# Editing a nanobody against a bacterial DNA-binding protein

Target, a bacterial DNA-binding protein or one domain of it: MSTRHLPAQVGDLPPIGRPANSALLAAGLTSLAAVAAMGRRELLAMHGVGPKAIRILEEAIAERGLEFAD

Starting nanobody: EVQLLESGGGLVQPGGSLRLSCAASGFTVSSYLMSWVRQAPGKGPEWVSGINYKTGRTYYADSVKGRFTISRDNSKNTLYLQMNSLRAEDTAVYYCARHVLTGGGPLMDYRGQGTLVTVSS

Folding the sequences together gives this model.
Amino acid sequence: MSTRHLPAQVGDLPPIGRPANSALLAAGLTSLAAVAAMGRRELLAMHGVGPKAIRILEEAIAERGLEFAD
Amino acid sequence: EVQLLESGGGLVQPGGSLRLSCAASGFTVSSYLMSWVRQAPGKGPEWVSGINYKTGRTYYADSVKGRFTISRDNSKNTLYLQMNSLRAEDTAVYYCARHVLTGGGPLMDYRGQGTLVTVSS
């Protein structure tokens, strides 16, 4: 499916690259809290989400006073 | 077959409270990442709250933090959302959602029909 039908702005997510952003949108994970609830392990298993994206997300989650659920 | 059935919505005044329920069948709620998602008229879906199945940790969107509480009752195979201090902007259809891990990672693979919450004077 083309990403042109997806919102241009996705919640409070940091810049993690289009593949990772698209994967999170497809999974319905549109905020840092939703990402934290899913956990590192499940996110890393997603196509398009690699260790660099996880590091960026972890830093952004920590800035919000949160941490990954796992 | 997997089913998710949301209930508990209704018309409520600002400042009021509601408790939403999501009765699950065909799977065990404590074995999956479960979340609440809402959709207001004319807007896209908004993730509201989630509970991690392994750790039981709970997470909330900033817009509801401090007012809403997600919980589950494993003996009833049911997910709940306690909504307090309701505001007009909480008006939406509320859905519970199951996420499943696949070979490509977790997906939101089921949503129920939703339950309508209207917060209005």
């Amino acid at each position: 499916m083309s990403t042109r039908h997806l919102p241009a702005q996705v919640g409070d997510l940091p810049p993690i690259g289009r593949p990772a952003n698209s994967a999170l949108l497809a999974a319905g994970l549109t905020s840092l809290a939703a990402v934290a609830a899913m956990g590192r392990r499940e996110l890393l298993a997603m196509h398009g989400v690699g260790p660099k994206a996880i590091r960026i997300l972890e830093e952004a989650i920590a800035e919000r006073g949160l941490e990954f659920a796992d | 077959e997997v089913q998710l059935l949301e209930s508990g919505g209704g018309l409520v005044q600002p400042g009021g409270s509601l408790r939403l329920s999501c009765a699950a069948s065909g799977f065990t709620v404590s074995s999956y990442l479960m979340s609440w998602v809402r959709q207001a008229p004319g807007k896209g879906p908004e993730w509201v709250s989630g509970i991690n199945y392994k750790t039981g940790r709970t997470y909330y969107a900033d817009s509801v933090k401090g007012r809403f509480t997600i919980s589950r009752d494993n003996s009833k195979n049911t997910l709940y959302l306690q909504m307090n201090s309701l505001r007009a902007e909480d008006t939406a259809v509320y859905y519970c959602a199951r996420h499943v891990l696949t070979g490509g990672g977790p997906l939101m693979d089921y949503r129920g029909q939703g339950t309508l919450v209207t917060v209005s004077s």

Residues are numbered sequentially along each chain, without an antibody numbering scheme. The site centres on the target's helical residues A33, A34, A36, A37 and M38, bordered by charged R41 and E42 and the E67–D70 loop. The nanobody meets that loop with CDR2, the alanine-rich patch with CDR1, CDR2 and framework W47, and target M38, E42 and M46 with CDR3. All structures and outcomes here are computational predictions, untested by experiment. Each mutant is made from and compared with the reference, the best design so far.

## 1. L33->G and G103->M

In CDR1, L33 rests against target A37 and M38, while G103 in CDR3 grazes target A45. The double mutant underperforms in silico and has no reliable pose. Lost leucine packing is a plausible cause, but the edits cannot be separated.

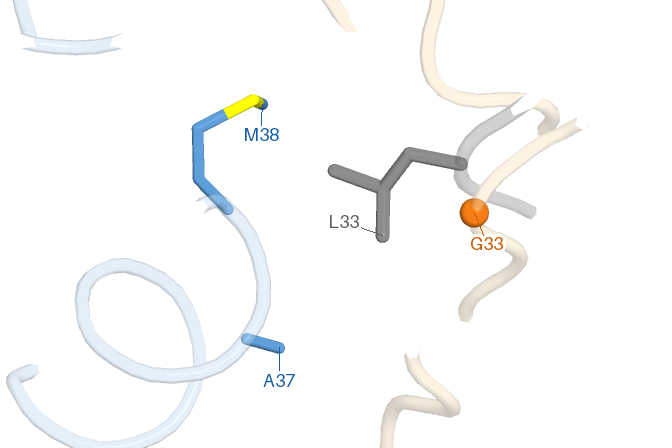
L33->G beside target A37 and M38, with the old side chain gray, the new residue orange and the target's residues blue. Each close-up shows one of several predicted models, with close polar atoms joined by dashes; the description keeps to bonds found in a majority of the models.

## 2. Y59->R

Y59 in CDR2 covers target A33, A36, A37 and A69 and hydrogen-bonds to the backbone of E67 and A69. Arginine underperforms by a wide margin in silico, and the nanobody cannot be placed confidently. A flexible, charged chain probably suits these alanines less than a flat ring does.

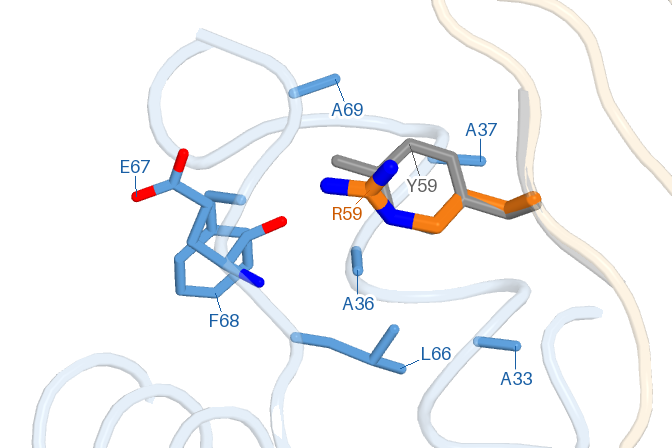
Y59->R, overlaid on the earlier design's pose, near target A33, A36, A37 and A69.

## 3. L33->N

A polar amide replaces the binder leucine lying on target A37 and M38. In silico, this mutant greatly underperforms the reference. No dependable pose emerges, perhaps because burying an amide against nonpolar side chains costs it hydrogen bonds with water.

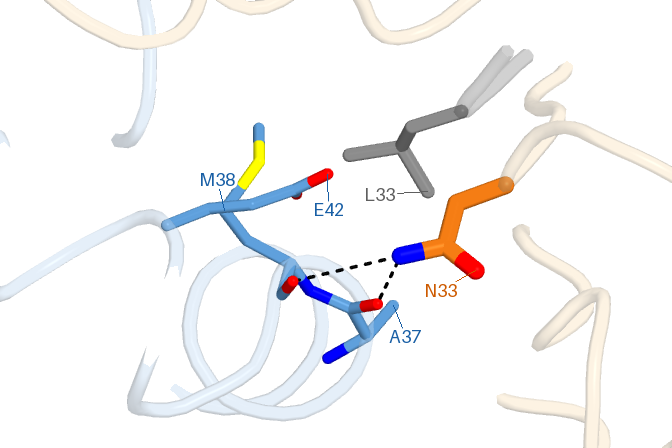
L33->N with target A37, M38 and E42.

## 4. Y59->L and G103->A

Leucine replaces the binder tyrosine spanning the target's alanines and loop backbone, and alanine replaces the glycine near target A45. The pair underperforms severely in silico, leaving the pose uncertain. Leucine lacks both ring and hydroxyl, so hydrophobicity alone may be insufficient, although G103->A could contribute.

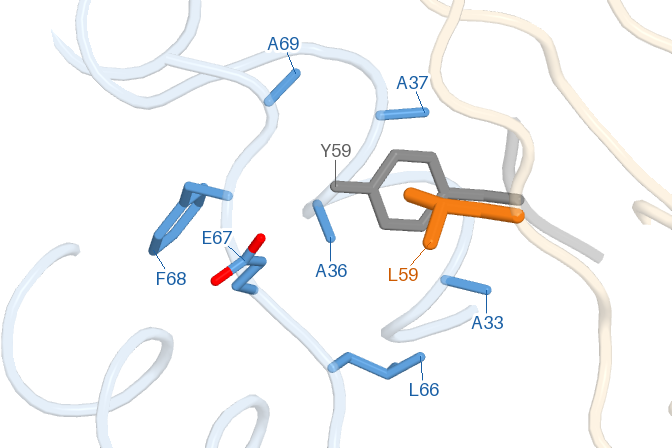
Y59->L among target A33, A36, A37, E67 and A69.

## 5. K54->R

K54 in CDR2 sits near target R41, another positive charge. Arginine outperforms lysine in silico, and this mutant becomes the reference. R54 remains near the like charge but lies against target R41 and D70 and forms salt bridges with E42 and D70. Binder T55 also gains packing against target A69. The broad guanidinium group, reaching both acids, probably outweighs the repulsion.

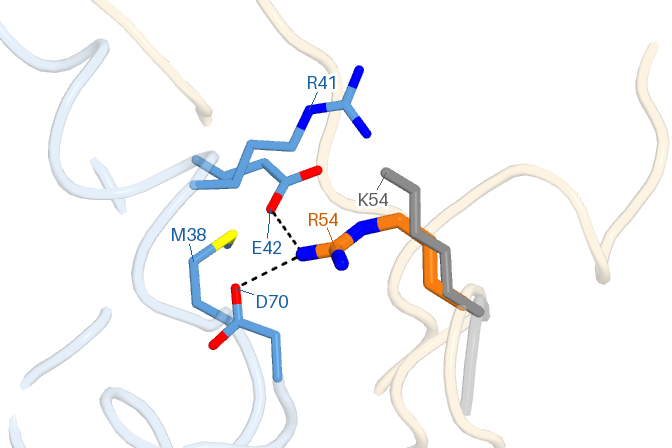
K54->R with target M38, R41, E42 and D70.

## 6. Y32->T and L107->I

Y32 in CDR1 has no persistent target contact, and L107 in CDR3 only brushes target A26 and A27. Together the edits outperform the reference in silico, and both are carried forward. T32 still lacks a steady contact and I107 merely skims target A27, so the contacts do not explain the gain.

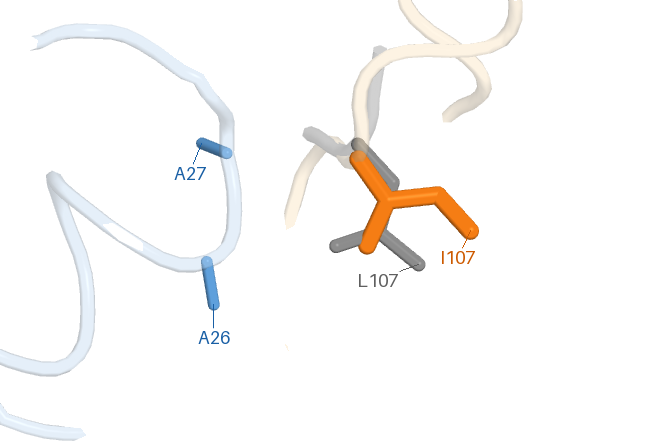
L107->I near target A26 and A27.

## 7. L101->I

In the current reference, L101 of CDR3 lightly touches target E42. The mutant performs about equally in silico, and the edit is not kept. Isoleucine makes the same marginal contact, suggesting that branching matters little here.

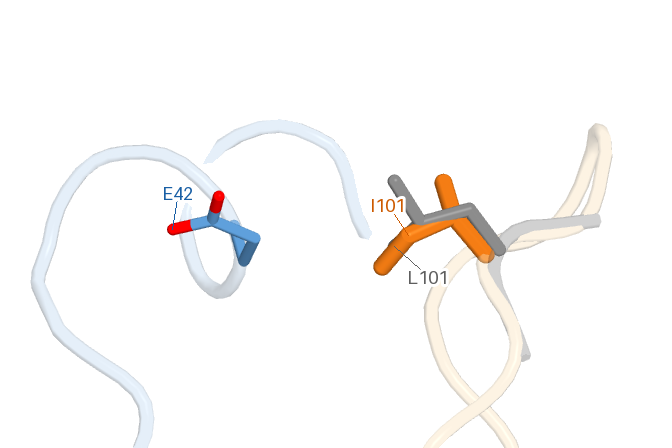
L101->I beside target E42.

## 8. L33->I and N52->D

Binder L33 contacts target A37 and M38, while N52 in CDR2 hydrogen-bonds to their backbone and rests on target A69. This combination underperforms heavily in silico and yields no trustworthy pose. Altered packing, the loss of a hydrogen-bond donor, or both could be responsible.

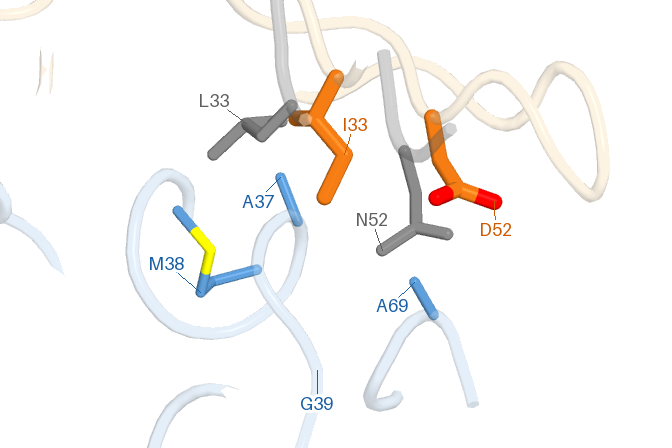
N52->D and L33->I with target A37, M38, G39 and A69.

## 9. M108->W

M108 in CDR3 lies against target G28. With tryptophan there, the design greatly underperforms in silico. W108 reaches target L6, G28 and L29, and the pose shifts. Binder P45 gains contact with target L6 and P7, and binder D62 pairs with target R64, but binder R54 and P106 lose their packing against target D70 and M38, respectively. The bulky ring may lever the nanobody out of a better fit.

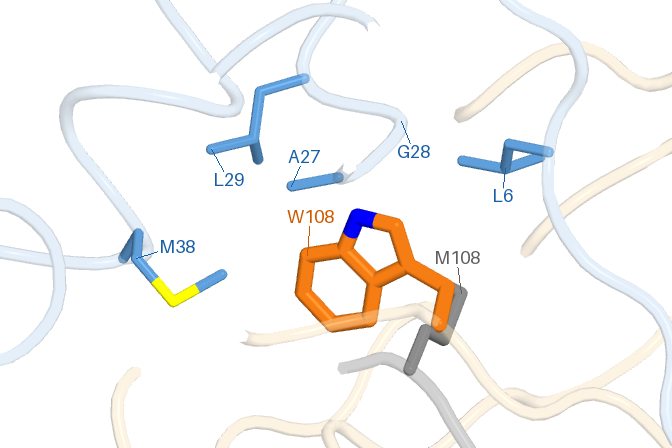
M108->W near target L6, G28 and L29.

## 10. N52->W

Tryptophan replaces the binder asparagine that bonds to the backbone of target A37 and M38. The mutant underperforms sharply in silico, with no convincing placement on the target. An indole is probably too large to reproduce the small amide's close approach.

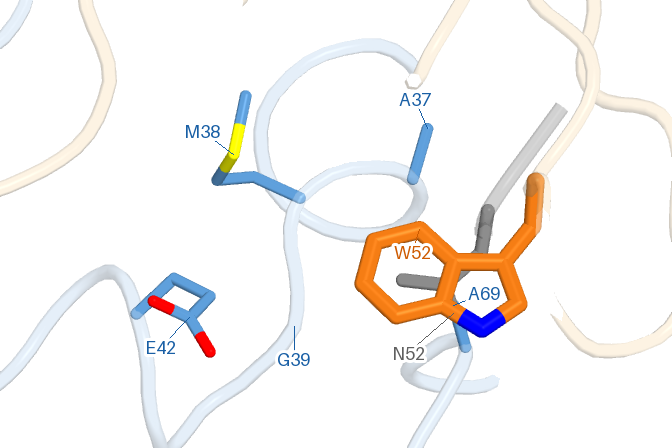
N52->W with target A37, M38, G39, E42 and A69.

## 11. N52->D

The same binder asparagine, bonded to the backbone of target A37 and M38, now becomes aspartate alone. This too underperforms by a large margin in silico and leaves the pose unresolved. Aspartate is similar in size but cannot donate hydrogen bonds to backbone carbonyls, so the position appears to need the amide's chemistry as well as its compactness. This edit could by itself account for mutant 8.

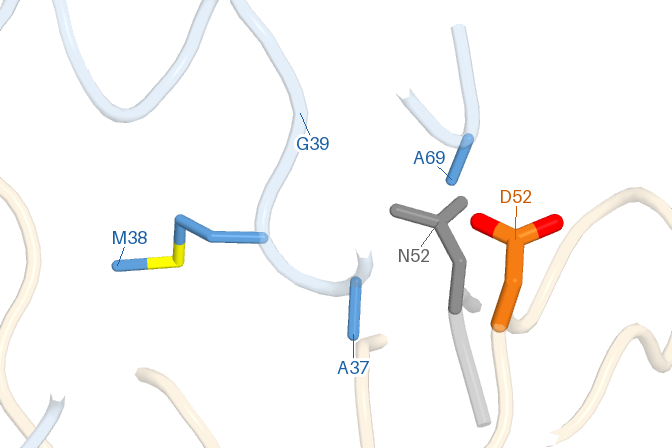
N52->D beside target A37, M38, G39 and A69.

## 12. L33->I

The binder leucine on target A37 and M38 is exchanged for its isomer, with no other edit. In silico the mutant underperforms, though less than mutant 8. I33 keeps target M38 and reaches E42 but loses A37. Branching nearer the backbone seems to fit this patch less well.

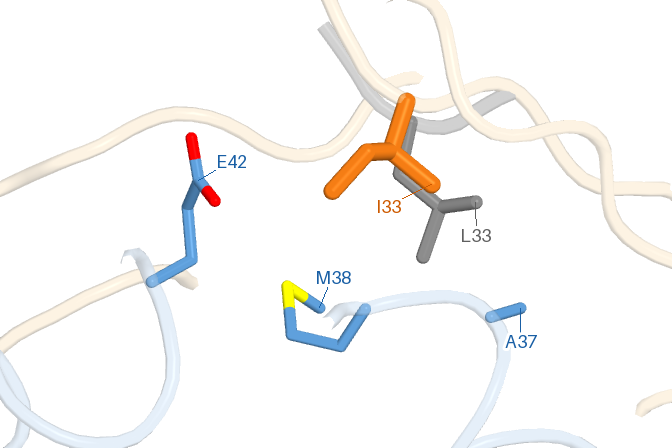
L33->I with target A37, M38 and E42.

## 13. L33->F and R54->Y

Aromatic residues replace binder L33, on target A37 and M38, and binder R54, salt-bridged to target E42 and D70. The resulting design underperforms in silico. F33 keeps the leucine's partners, and Y54 lies against target R41 and D70, hydrogen-bonding to the latter. Binder Y53 gains a hydrogen bond to target R41, and binder D62 a salt bridge to target R64. Losing the arginine's salt bridges may outweigh these gains, but neither edit is isolated.

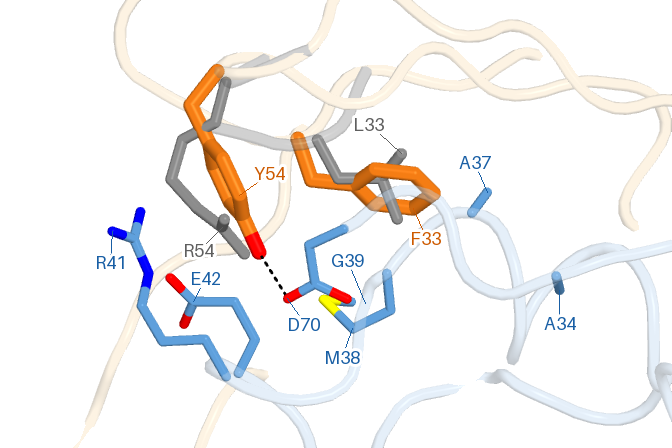
R54->Y and L33->F near target A37, M38, R41, E42 and D70.

## 14. L33->H and Y59->D

Polar residues replace binder L33, on target A37 and M38, and binder Y59, on the target's alanines and loop backbone. The mutant underperforms drastically in silico, and no pose is credible. Both edits probably suit the nonpolar surface poorly, though their shares are unknown.

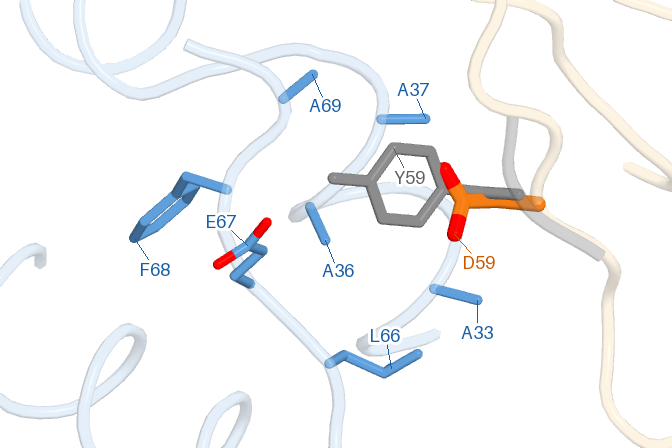
Y59->D among target A33, A36, A37, E67 and A69.

## 15. D109->M

D109 in CDR3 makes no lasting contact with the target. Methionine outperforms it in silico and joins the reference. M109 takes over the contact with target G28 from binder M108. Binder W47 and I107 gain packing against target A37 and A27, respectively, and binder D62 forms a salt bridge with target R64, while binder P106 leaves target M38 and M46. A flexible, nonpolar chain may settle against the glycine more readily than a carboxylate, letting CDR3 rearrange.

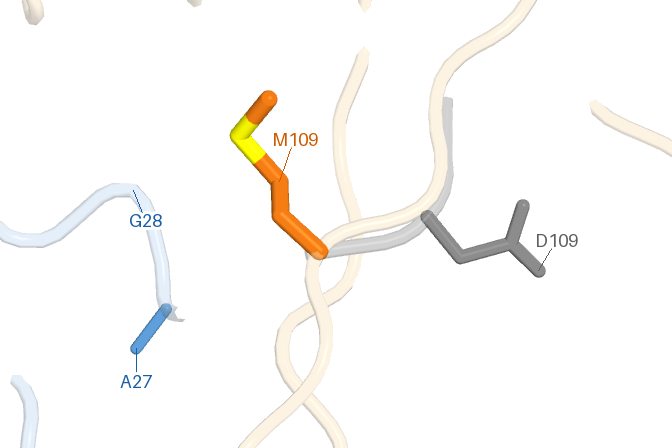
D109->M beside target A27 and G28.

## 16. L33->W

The largest side chain replaces the binder leucine on target A37 and M38. In silico, it underperforms the reference by far. W33 keeps both partners, adds target L29 and A34, and hydrogen-bonds to the A37 backbone. Binder L101 moves from target A45 to E42, and binder G104 forms a backbone hydrogen bond with target H47, but binder W47 and H99 lose target A37 and L29, respectively. The ring may win its contacts by displacing its neighbours.

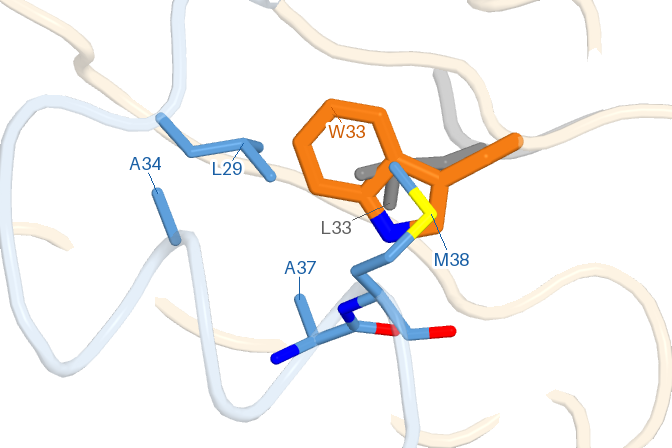
L33->W with target L29, A34, A37 and M38.

## The final design and what the target favors

The best design is mutant 15, which carries Y32->T, K54->R, L107->I and D109->M. It greatly outperforms the starting nanobody in silico, and its interface is predicted with moderate confidence.

Final sequence: EVQLLESGGGLVQPGGSLRLSCAASGFTVSSTLMSWVRQAPGKGPEWVSGINYRTGRTYYADSVKGRFTISRDNSKNTLYLQMNSLRAEDTAVYYCARHVLTGGGPIMMYRGQGTLVTVSS

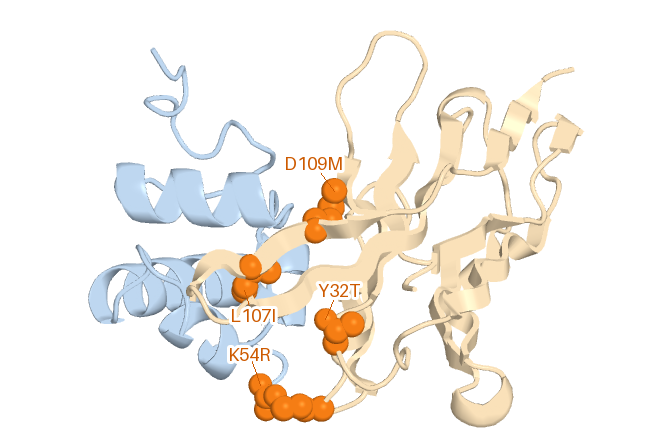
The final complex, with the target pale blue, the binder pale orange and side chains that differ from the start as orange spheres.

The predictions favor a binder anchored by positions 33, 52 and 59: leucine fitted to target A37 and M38, a small neutral amide bonded to their backbone, and tyrosine linking the alanine patch to the E67–A69 backbone. At the edges, they favor arginine at binder position 54, between target E42 and D70, and methionine at 109, against target G28. Binder T32 and I107 are supported only as a pair, and position 101 accepts leucine or isoleucine. Binder W47, Y53, T55, R57, D62 and H99 also form the modelled interface, but their preferences are untested.

The predictions disfavor polar or reshaped side chains at binder position 33, acid or bulk at 52, charge at 59, and tryptophan at 108. On this surface, a close fit appears to matter more than the extra contacts a larger side chain can reach.